The site considered here, on a DUF4224 domain-containing protein from Solimonas, posed a problem of mixed chemistry. Aromatic and aliphatic side chains lay among acidic and basic ones along a short strand and its neighbouring loops. An antibody Fv had to cover the nonpolar patches while accommodating the nearby charges and backbone polar groups. All structures and outcomes described below were computed, and none was measured in an experiment.

Target sequence: MFLTDEEIESLTRKKQHAAQARALDAIGLKYAMRGDGSLVVLHSAVEALLNPDTKRKPKPAIPEPNWDAIR

Starting Fv: VH: QVQLQESGPGLVKPSETLSVTCTVSGGSVSSLYYEWGWIRQPPGKGLEWIGSILGGELTDYNPSLKSRVTISVDTSKNQFSLKLSSVTAADTAVYYCARKPLDWKGGGADEDHDDNEHWGQGTLVTVSS VL: DIQMTQSPSTLSASVGDSVTITCRASQSISSNLAWYQQKPGKAPKLLIYKASNLESGVPSRFSGSGSGTEFTLTISSLQPDDFATYYCQQDHKLPYTFGQGTKLEIK

Predicted complex (target, then binder):
Amino acid sequence: MFLTDEEIESLTRKKQHAAQARALDAIGLKYAMRGDGSLVVLHSAVEALLNPDTKRKPKPAIPEPNWDAIR
Amino acid sequence: QVQLQESGPGLVKPSETLSVTCTVSGGSVSSLYYEWGWIRQPPGKGLEWIGSILGGELTDYNPSLKSRVTISVDTSKNQFSLKLSSVTAADTAVYYCARKPLDWKGGGADEDHDDNEHWGQGTLVTVSS
Amino acid sequence: DIQMTQSPSTLSASVGDSVTITCRASQSISSNLAWYQQKPGKAPKLLIYKASNLESGVPSRFSGSGSGTEFTLTISSLQPDDFATYYCQQDHKLPYTFGQGTKLEIK
Repeated sequence: MFLTDEEIESLTRKKQHAAQARALDAIGLKYAMRGDGSLVVLHSAVEALLNPDTKRKPKPAIPEPNWDAIR
Repeated sequence: QVQLQESGPGLVKPSETLSVTCTVSGGSVSSLYYEWGWIRQPPGKGLEWIGSILGGELTDYNPSLKSRVTISVDTSKNQFSLKLSSVTAADTAVYYCARKPLDWKGGGADEDHDDNEHWGQGTLVTVSS
Repeated sequence: DIQMTQSPSTLSASVGDSVTITCRASQSISSNLAWYQQKPGKAPKLLIYKASNLESGVPSRFSGSGSGTEFTLTISSLQPDDFATYYCQQDHKLPYTFGQGTKLEIK
């Protein structure tokens, strides 16, 4: 469901949480911050970024990212 | 309208495990818009945050309790639960469950959802021999 | 842990008064502070989140301000329903911690 810490580091190419958050902001991906400063990112958000028109998305309990901002 | 209701044993003997369950109605415990938390209050005293769970899998625990605490979700019953092991009289408290909106950032346009925080009424658990 | 210290511990006031309750954090919490109201035998009720934002359904006579380490809750024109205990809470860093409470009593 959620990206691992390693996957977030790979996606953002940053190790520090604040730098990761800035990278995700620049991409326009939704994320949340946990109380320890680590990030929460959904696999479904990343998948939709990679394939905006070709994947059937499950109906999540949370909002979809703004795909227009990603493009 | 979402409602949260705690249910617990009332009385627990020292050294045993305290277990409290929060039943959610008018909403889904599976929603990722919210963290699902436990807070306690010893009678006549202040509030202590115990921990929370997100998505049935991401937990945060108060370090003072983390060796003894487990929070879990049962999606089939729309419930989340607290277990606290090896209890003493110091664990006597009113136990509250709460739903807290998670601060999602980025992504652009927001979907509508209830941003209000909701608490159960609390249940007293007394630890006594 | 971030310690939250409220002042005063007890406050006596009359209906119609305006009162201010102060909360101080042991280190900067930015604006990540909430205010709760609790009446005897009831759960806490969120009033203010992120230092200054009014929770939906809370009367506008409640207001919050501050950032960093110093925060205030102001209740203007006290009503009988406002006599309760008030807690601040930080949600900046785990573990989330509460102030010790301020009891607002009728004079």

Numbering runs sequentially along each chain and follows no antibody scheme. Binder residues are marked VH or VL, and unmarked residues belong to the target.

In the starting model, VH Trp104 of CDR-H3 lay against Lys30, Tyr31, Ala32, Val40 and Leu42, while leucines from CDR-H1 and CDR-H2 covered Phe2, Val40 and Leu42. VH Asp60 formed a salt bridge with Arg34, as did VH Asp110 with Lys30, and CDR-L3 rested on Gly35. Each variant was built on the current lead, initially this design, and compared with it.

## Variant 1: VH D103E

The CDR-H3 substitution VH D103E was predicted to be helpful. It kept the negative charge and lengthened the side chain by one methylene. Aspartate and glutamate alike only grazed Tyr31, Ala32 and Met33, so the contacts did not account for the gain. This variant became the current lead.

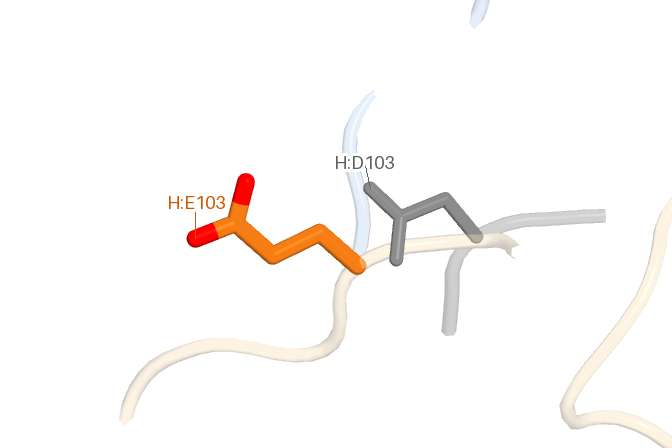
VH D103E, with the old side chain in gray and the new one in orange; target residues, blue in the close-ups, are too distant to be drawn here. Throughout, dashed lines are the polar contacts of just the one model drawn; the discussion ignores those that don't recur across predictions.

## Variant 2: VH G106D, E111K and H113D with VL L94Y

Combining VH G106D, E111K and H113D with VL L94Y was predicted to be harmful. VH Asp106 formed a salt bridge with Lys30, but VH Asp110 lost its own, so the lysine merely changed partners. VH Lys111 and VH Asp113 made no lasting contact. VL Tyr94 added hydrogen bonds to the Gly35 backbone and extended its packing to Asp36.

The pose moved, costing the hydrogen bonds from VH Thr59 to Arg34 and from VL Tyr96 to Gly35, and bringing VH Asp60 near the like-charged Asp36. These costs may have outweighed the new contacts, although no single substitution could be blamed. None was kept.

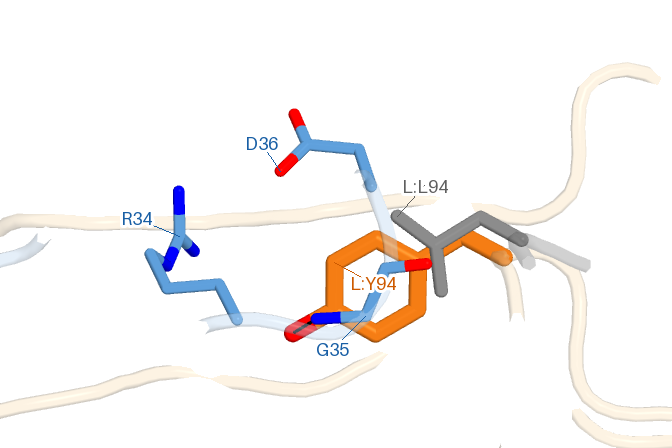
VL L94Y beside target Arg34, Gly35 and Asp36.

## Variant 3: VH S31K and K105I

Together, VH S31K and K105I were predicted to be very harmful. The complex could no longer be modelled with confidence, which left no new contacts to interpret. In the current lead, VH Ser31 of CDR-H1 had no persistent partner, whereas VH Lys105 lay against Tyr31 and shared a main-chain hydrogen bond with it. A β-branched isoleucine might have disturbed that pairing, but its effect was not separable from that of the lysine added in CDR-H1. Both were discarded.

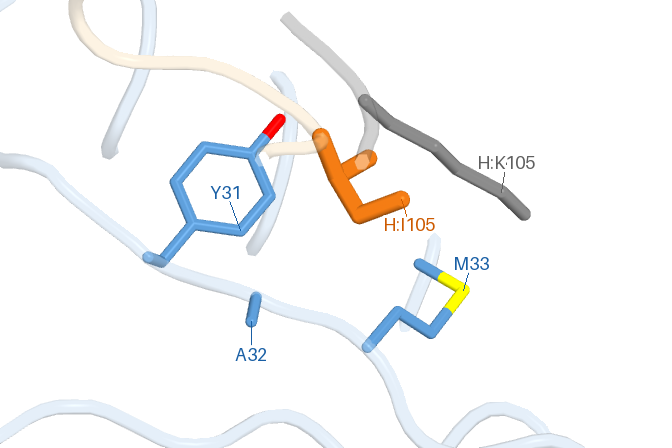
VH K105I with target Tyr31, Ala32 and Met33.

## Variant 4: VH L58E

In CDR-H2, VH L58E was predicted to be strongly harmful and was not retained. The leucine had covered both Phe2 and Val40. The glutamate still touched Phe2 and gained a salt bridge with Arg34, but it left Val40, the pose shifted, and VH Thr59 lost its backbone hydrogen bond to Arg34. A carboxylate is costly to desolvate beside nonpolar groups, and a salt bridge to an arginine that already had an acidic partner was probably poor compensation.

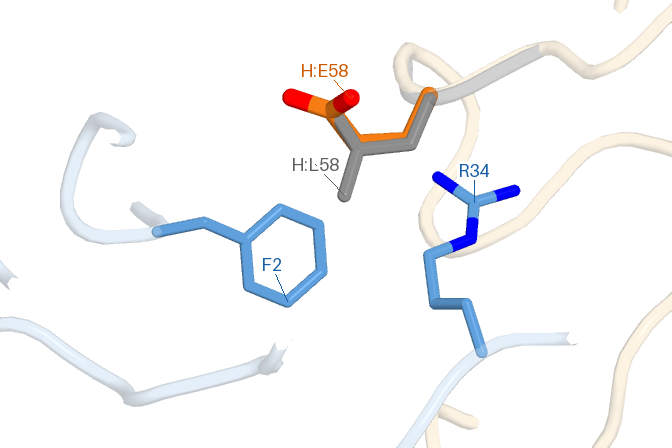
VH L58E near target Phe2 and Arg34, with the previous binder superposed on the new pose.

## Variant 5: VH G55F with VL Y96H

The pairing of VH G55F with VL Y96H was predicted to be harmful. Where the CDR-H2 glycine had hardly reached the target, VH Phe55 packed against Phe2 and Val40. VL His96 reproduced the tyrosine's packing and hydrogen bond at Gly35. In the altered pose, however, VH Leu32 lost Met1, Phe2 and Leu42, and VH Asp60 approached Asp36. The new ring may have displaced existing packing on an already occupied patch, though neither substitution was examined alone. The current lead stood.

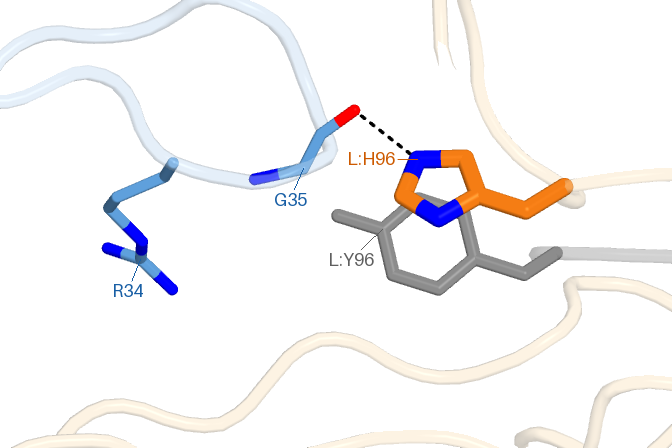
VL Y96H with target Arg34 and Gly35.

## Variant 6: VL L94V

VL L94V, in CDR-L3, was predicted to be harmless, with no appreciable gain or loss. The valine still rested on Gly35 and, with a change of pose, formed a main-chain hydrogen bond to it. Leucine's extra length thus appeared dispensable, but the new bond brought no evident advantage. The current lead was unchanged.

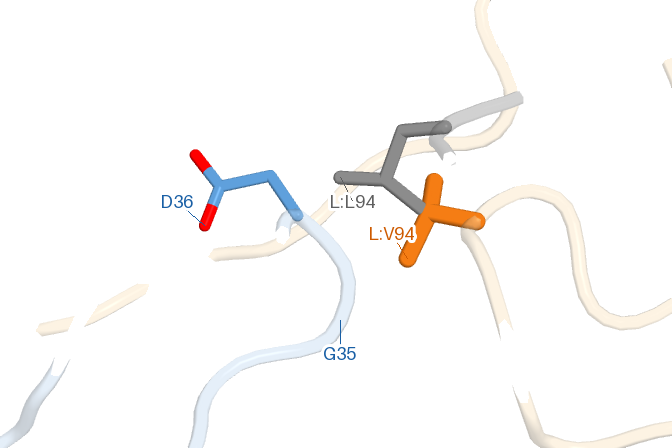
VL L94V next to target Gly35 and Asp36.

## Variant 7: VH K105Y with VL L94V

When VH K105Y accompanied VL L94V, the pair was predicted to be helpful. The pose shifted, and VH Tyr105 kept the lysine's main-chain bond and packing with Tyr31 while also reaching Met33 and Pro65. VL Val94 made the same contacts as in variant 6. Because the valine alone had been neutral, the tyrosine was the likely source of the gain, plausibly because a flat ring suits aromatic, methionine and proline surfaces better than a flexible cation does. Both substitutions entered the current lead.

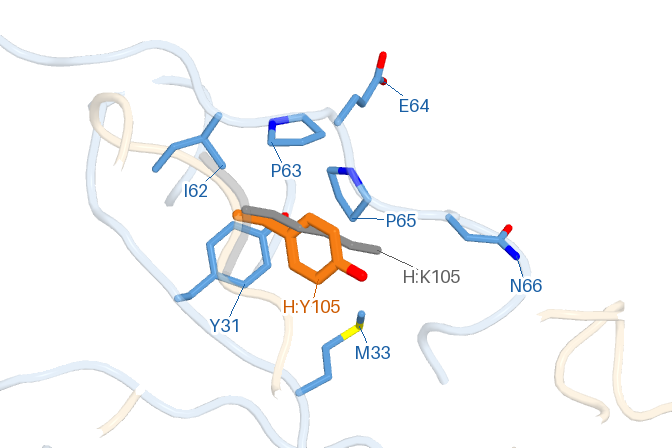
VH K105Y among target Tyr31, Met33 and the Ile62 to Asn66 segment, with the previous binder superposed on the new pose.

## Variant 8: VH E57W, A109I and D110Y with VL K93H

The set of VH E57W, A109I and D110Y with VL K93H was predicted to be severely harmful. No reliable placement on the target emerged. Previously, VH Glu57 had packed against Phe2 and VH Asp110 had paired with Lys30, while VH Ala109 and VL Lys93 were peripheral. Tyrosine could not preserve that salt bridge, and the larger VH side chains may have crowded the interface, but the cause remained unresolved. The set was dropped.

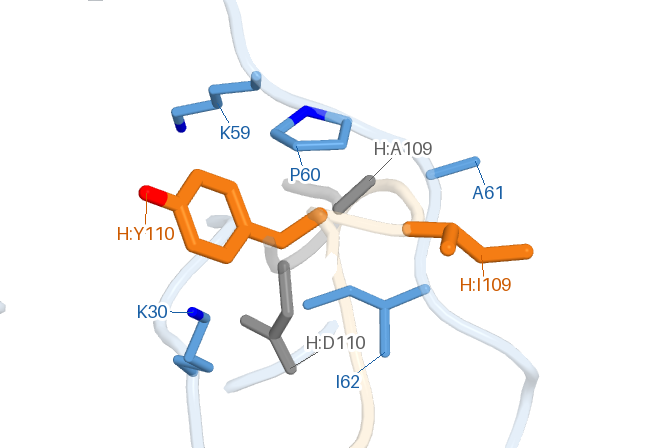
VH D110Y and A109I near target Lys30 and Lys59 to Ile62, with the variant superposed on the earlier design's pose.

## Variant 9: VH G106A

Adding a methyl group through VH G106A was predicted to be harmless, leaving the design about level with the current lead. The glycine had only skirted Asp25, Leu29, Lys30, Tyr31 and Ile62, whereas the alanine packed against Gly28 and Tyr31. There appeared to be room for a small side chain, but this extra packing offered no clear benefit and was not carried forward.

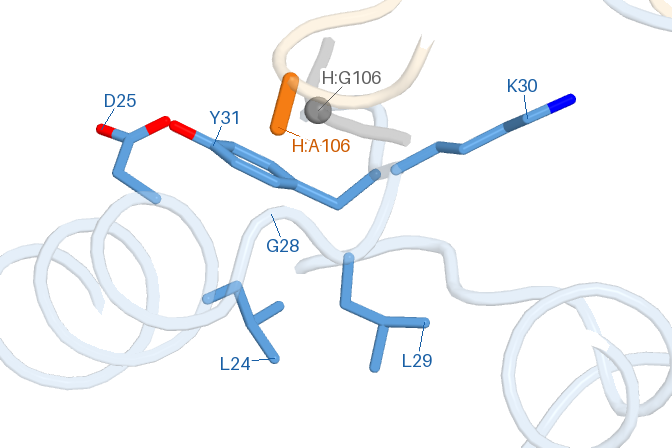
VH G106A beside target Leu24, Asp25 and Gly28 to Tyr31, with the previous binder superposed on the new pose.

## Variant 10: VH L102I and Y105W

The two CDR-H3 substitutions VH L102I and Y105W were jointly predicted to be harmful. VH Ile102 largely withdrew from Ala32, which the leucine had covered. VH Trp105 retained the main-chain bond and packing with Tyr31 but lost Met33 and Pro65. Although VH Leu58 gained contact with Arg34, both substituted positions covered less of the target, and either could have caused the decline. Neither was adopted.

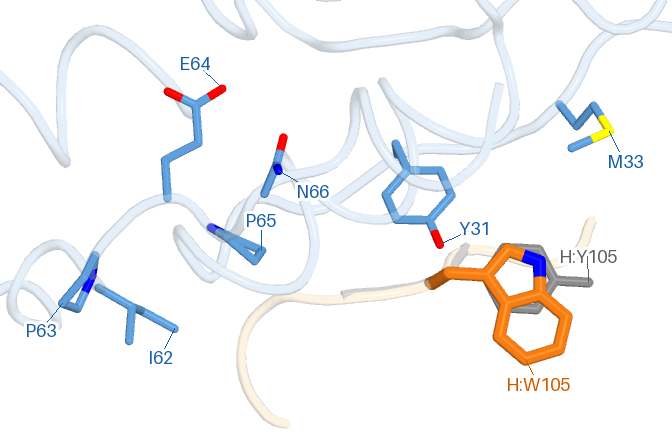
VH Y105W with target Tyr31, Met33 and Ile62 to Asn66.

## Variant 11: VH G106R

On its own, VH G106R was predicted to be harmful. The arginine formed a salt bridge with Asp25 and packed against Gly28 and Leu29. However, VH Asp110 lost its salt bridge with Lys30, and VH Asp60 moved close to Asp36. As with the aspartate in variant 2, a charge at this position gained one ion pair while the established one disappeared, suggesting that it disturbed the arrangement around Lys30. The glycine was kept.

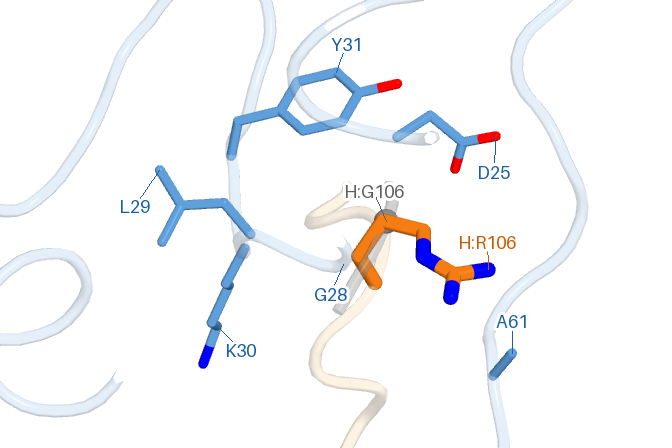
VH G106R with target Asp25, Gly28 to Tyr31 and Ala61.

## Variant 12: VH G107L

At the next CDR-H3 position, VH G107L was predicted to be harmful. Like the glycine, the leucine only brushed Gly28 and Lys30, so its bulk added no real packing. The salt bridge from VH Asp110 to Lys30 was lost, as was the main-chain bond from VL Val94 to Gly35. The loop may have depended on glycine's conformational freedom here, and the substitution was rejected.

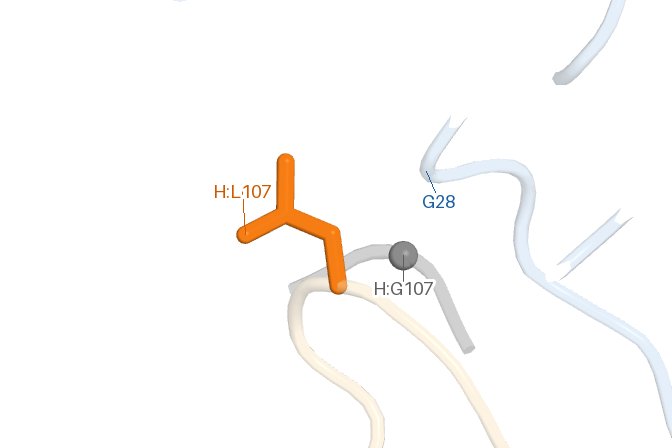
VH G107L near target Gly28, with the previous binder superposed on the new pose.

## Variant 13: VH Y105W and G107N

VH Y105W combined with G107N was predicted to be highly harmful. In a shifted pose, VH Trp105 kept its main-chain bond to Tyr31 and packed against Tyr31, Ala32 and Met33, but again missed Pro65. VH Asn107 rested on Gly28. These modest contact changes did not explain the size of the loss, although its direction agreed with the earlier variants that replaced VH Tyr105 or VH Gly107. The current lead remained in place.

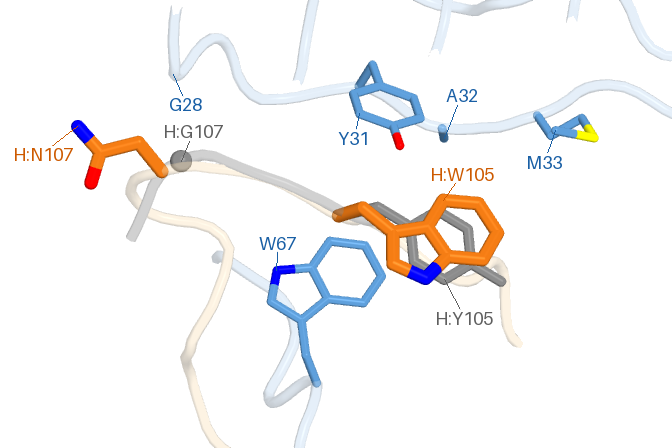
VH Y105W and G107N with target Gly28, Tyr31 to Met33 and Trp67, with the previous binder superposed on the new pose.

## Variant 14: VH L32I

The CDR-H1 substitution VH L32I was predicted to be helpful. The isoleucine gave up Met1 but held Phe2 and Leu42. Nearby, VH Tyr33 gained a hydrogen bond to Lys30, and VH Leu54 gained packing against Phe2. Moving the branch point preserved the nonpolar character and may have let the neighbouring residues settle more closely on the target. This variant became the current lead.

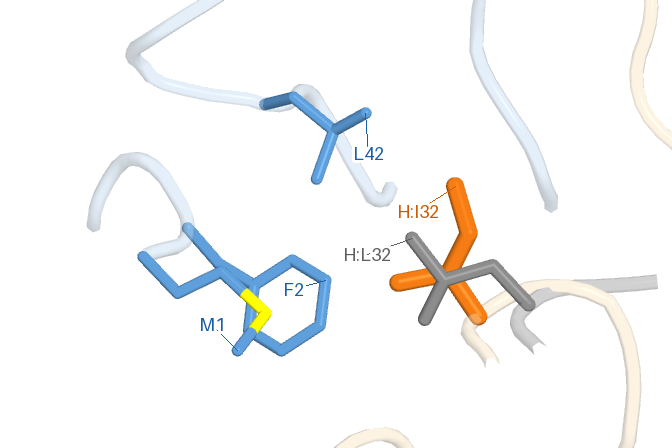
VH L32I against target Met1, Phe2 and Leu42.

## Variant 15: VH S30I, G106S and G108P with VL D91Q

Introduced together, VH S30I, G106S and G108P and VL D91Q were predicted to be helpful. VH Ser106 hydrogen-bonded to Asp25 and packed against it and Tyr31, and unlike the charged residues tried there, it left VH Asp110 paired with Lys30. VH Pro108 lay at the fringe of the interface and may have stiffened the loop. VH Ile30 and VL Gln91 had no persistent target contacts.

The gain came despite VH Ile32 leaving Phe2 and the loss of hydrogen bonds from VH Tyr33 to Lys30 and from VL Ser30 to Asn66. The serine at VH 106 offered the most direct explanation, but no variant isolated it. All four substitutions were carried forward.

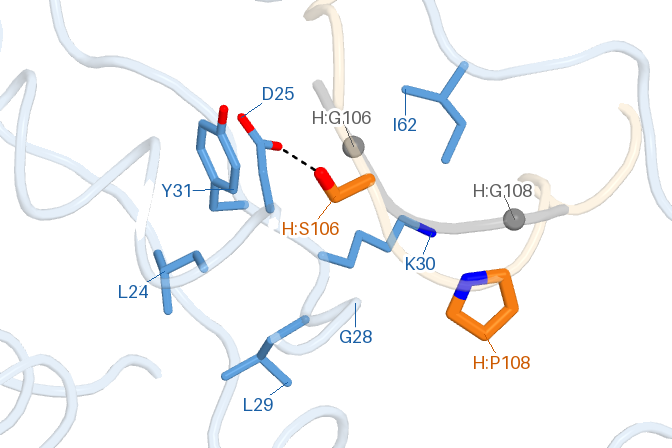
VH G106S and G108P near target Leu24, Asp25, Gly28 to Tyr31 and Ile62.

## The resulting design

Variant 15 was the best design overall and was predicted to be far better than the start, with a confidently modelled interface. It carried VH S30I, L32I, D103E, K105Y, G106S and G108P, together with VL D91Q and L94V.

Final Fv: VH: QVQLQESGPGLVKPSETLSVTCTVSGGSVISIYYEWGWIRQPPGKGLEWIGSILGGELTDYNPSLKSRVTISVDTSKNQFSLKLSSVTAADTAVYYCARKPLEWYSGPADEDHDDNEHWGQGTLVTVSS VL: DIQMTQSPSTLSASVGDSVTITCRASQSISSNLAWYQQKPGKAPKLLIYKASNLESGVPSRFSGSGSGTEFTLTISSLQPDDFATYYCQQQHKVPYTFGQGTKLEIK

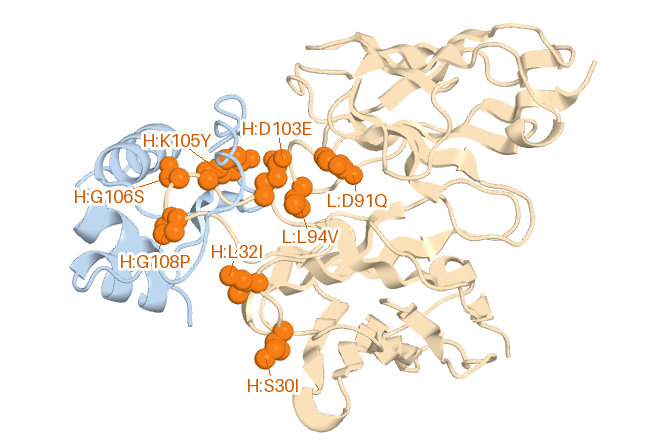
The final complex, with the target in pale blue, the binder in pale orange and the side chains that differ from the start as orange spheres.

## What the predictions favored

The predictions favored nonpolar cover for Phe2, Val40 and Leu42, supplied by VH Ile32, VH Leu54 and VH Leu58, with VH Leu102 on Ala32. VH Trp104 spanned the centre of the site but was never varied. At VH 105, tyrosine was preferred, bonding to the Tyr31 backbone and lying along Met33 and Pro63 to Pro65. VH 106 accommodated small, uncharged residues, with serine able to reach Asp25, and VH 107 was best left as glycine.

Around this core, the favored designs kept acidic side chains at VH 60 and VH 110 for Arg34 and Lys30, along with the backbone bond from VH Thr59 to Arg34. Leucine or valine at VL 94 sufficed against Gly35, beside VL Tyr96. In the final model, VL Ser30, VL Asn32 and VL His92 also engaged Asn66 or Asp68.

The predictions argued against a carboxylate at VH 58, a charge at VH 106 and poses that brought VH Asp60 toward Asp36. Tryptophan or isoleucine at VH 105 and phenylalanine at VH 55 were also suspect, though each appeared only alongside other substitutions. Every variant that added a salt bridge gave up established contacts and was predicted to be harmful, so this target appeared to favor a closer fit that preserved the existing ion pairs.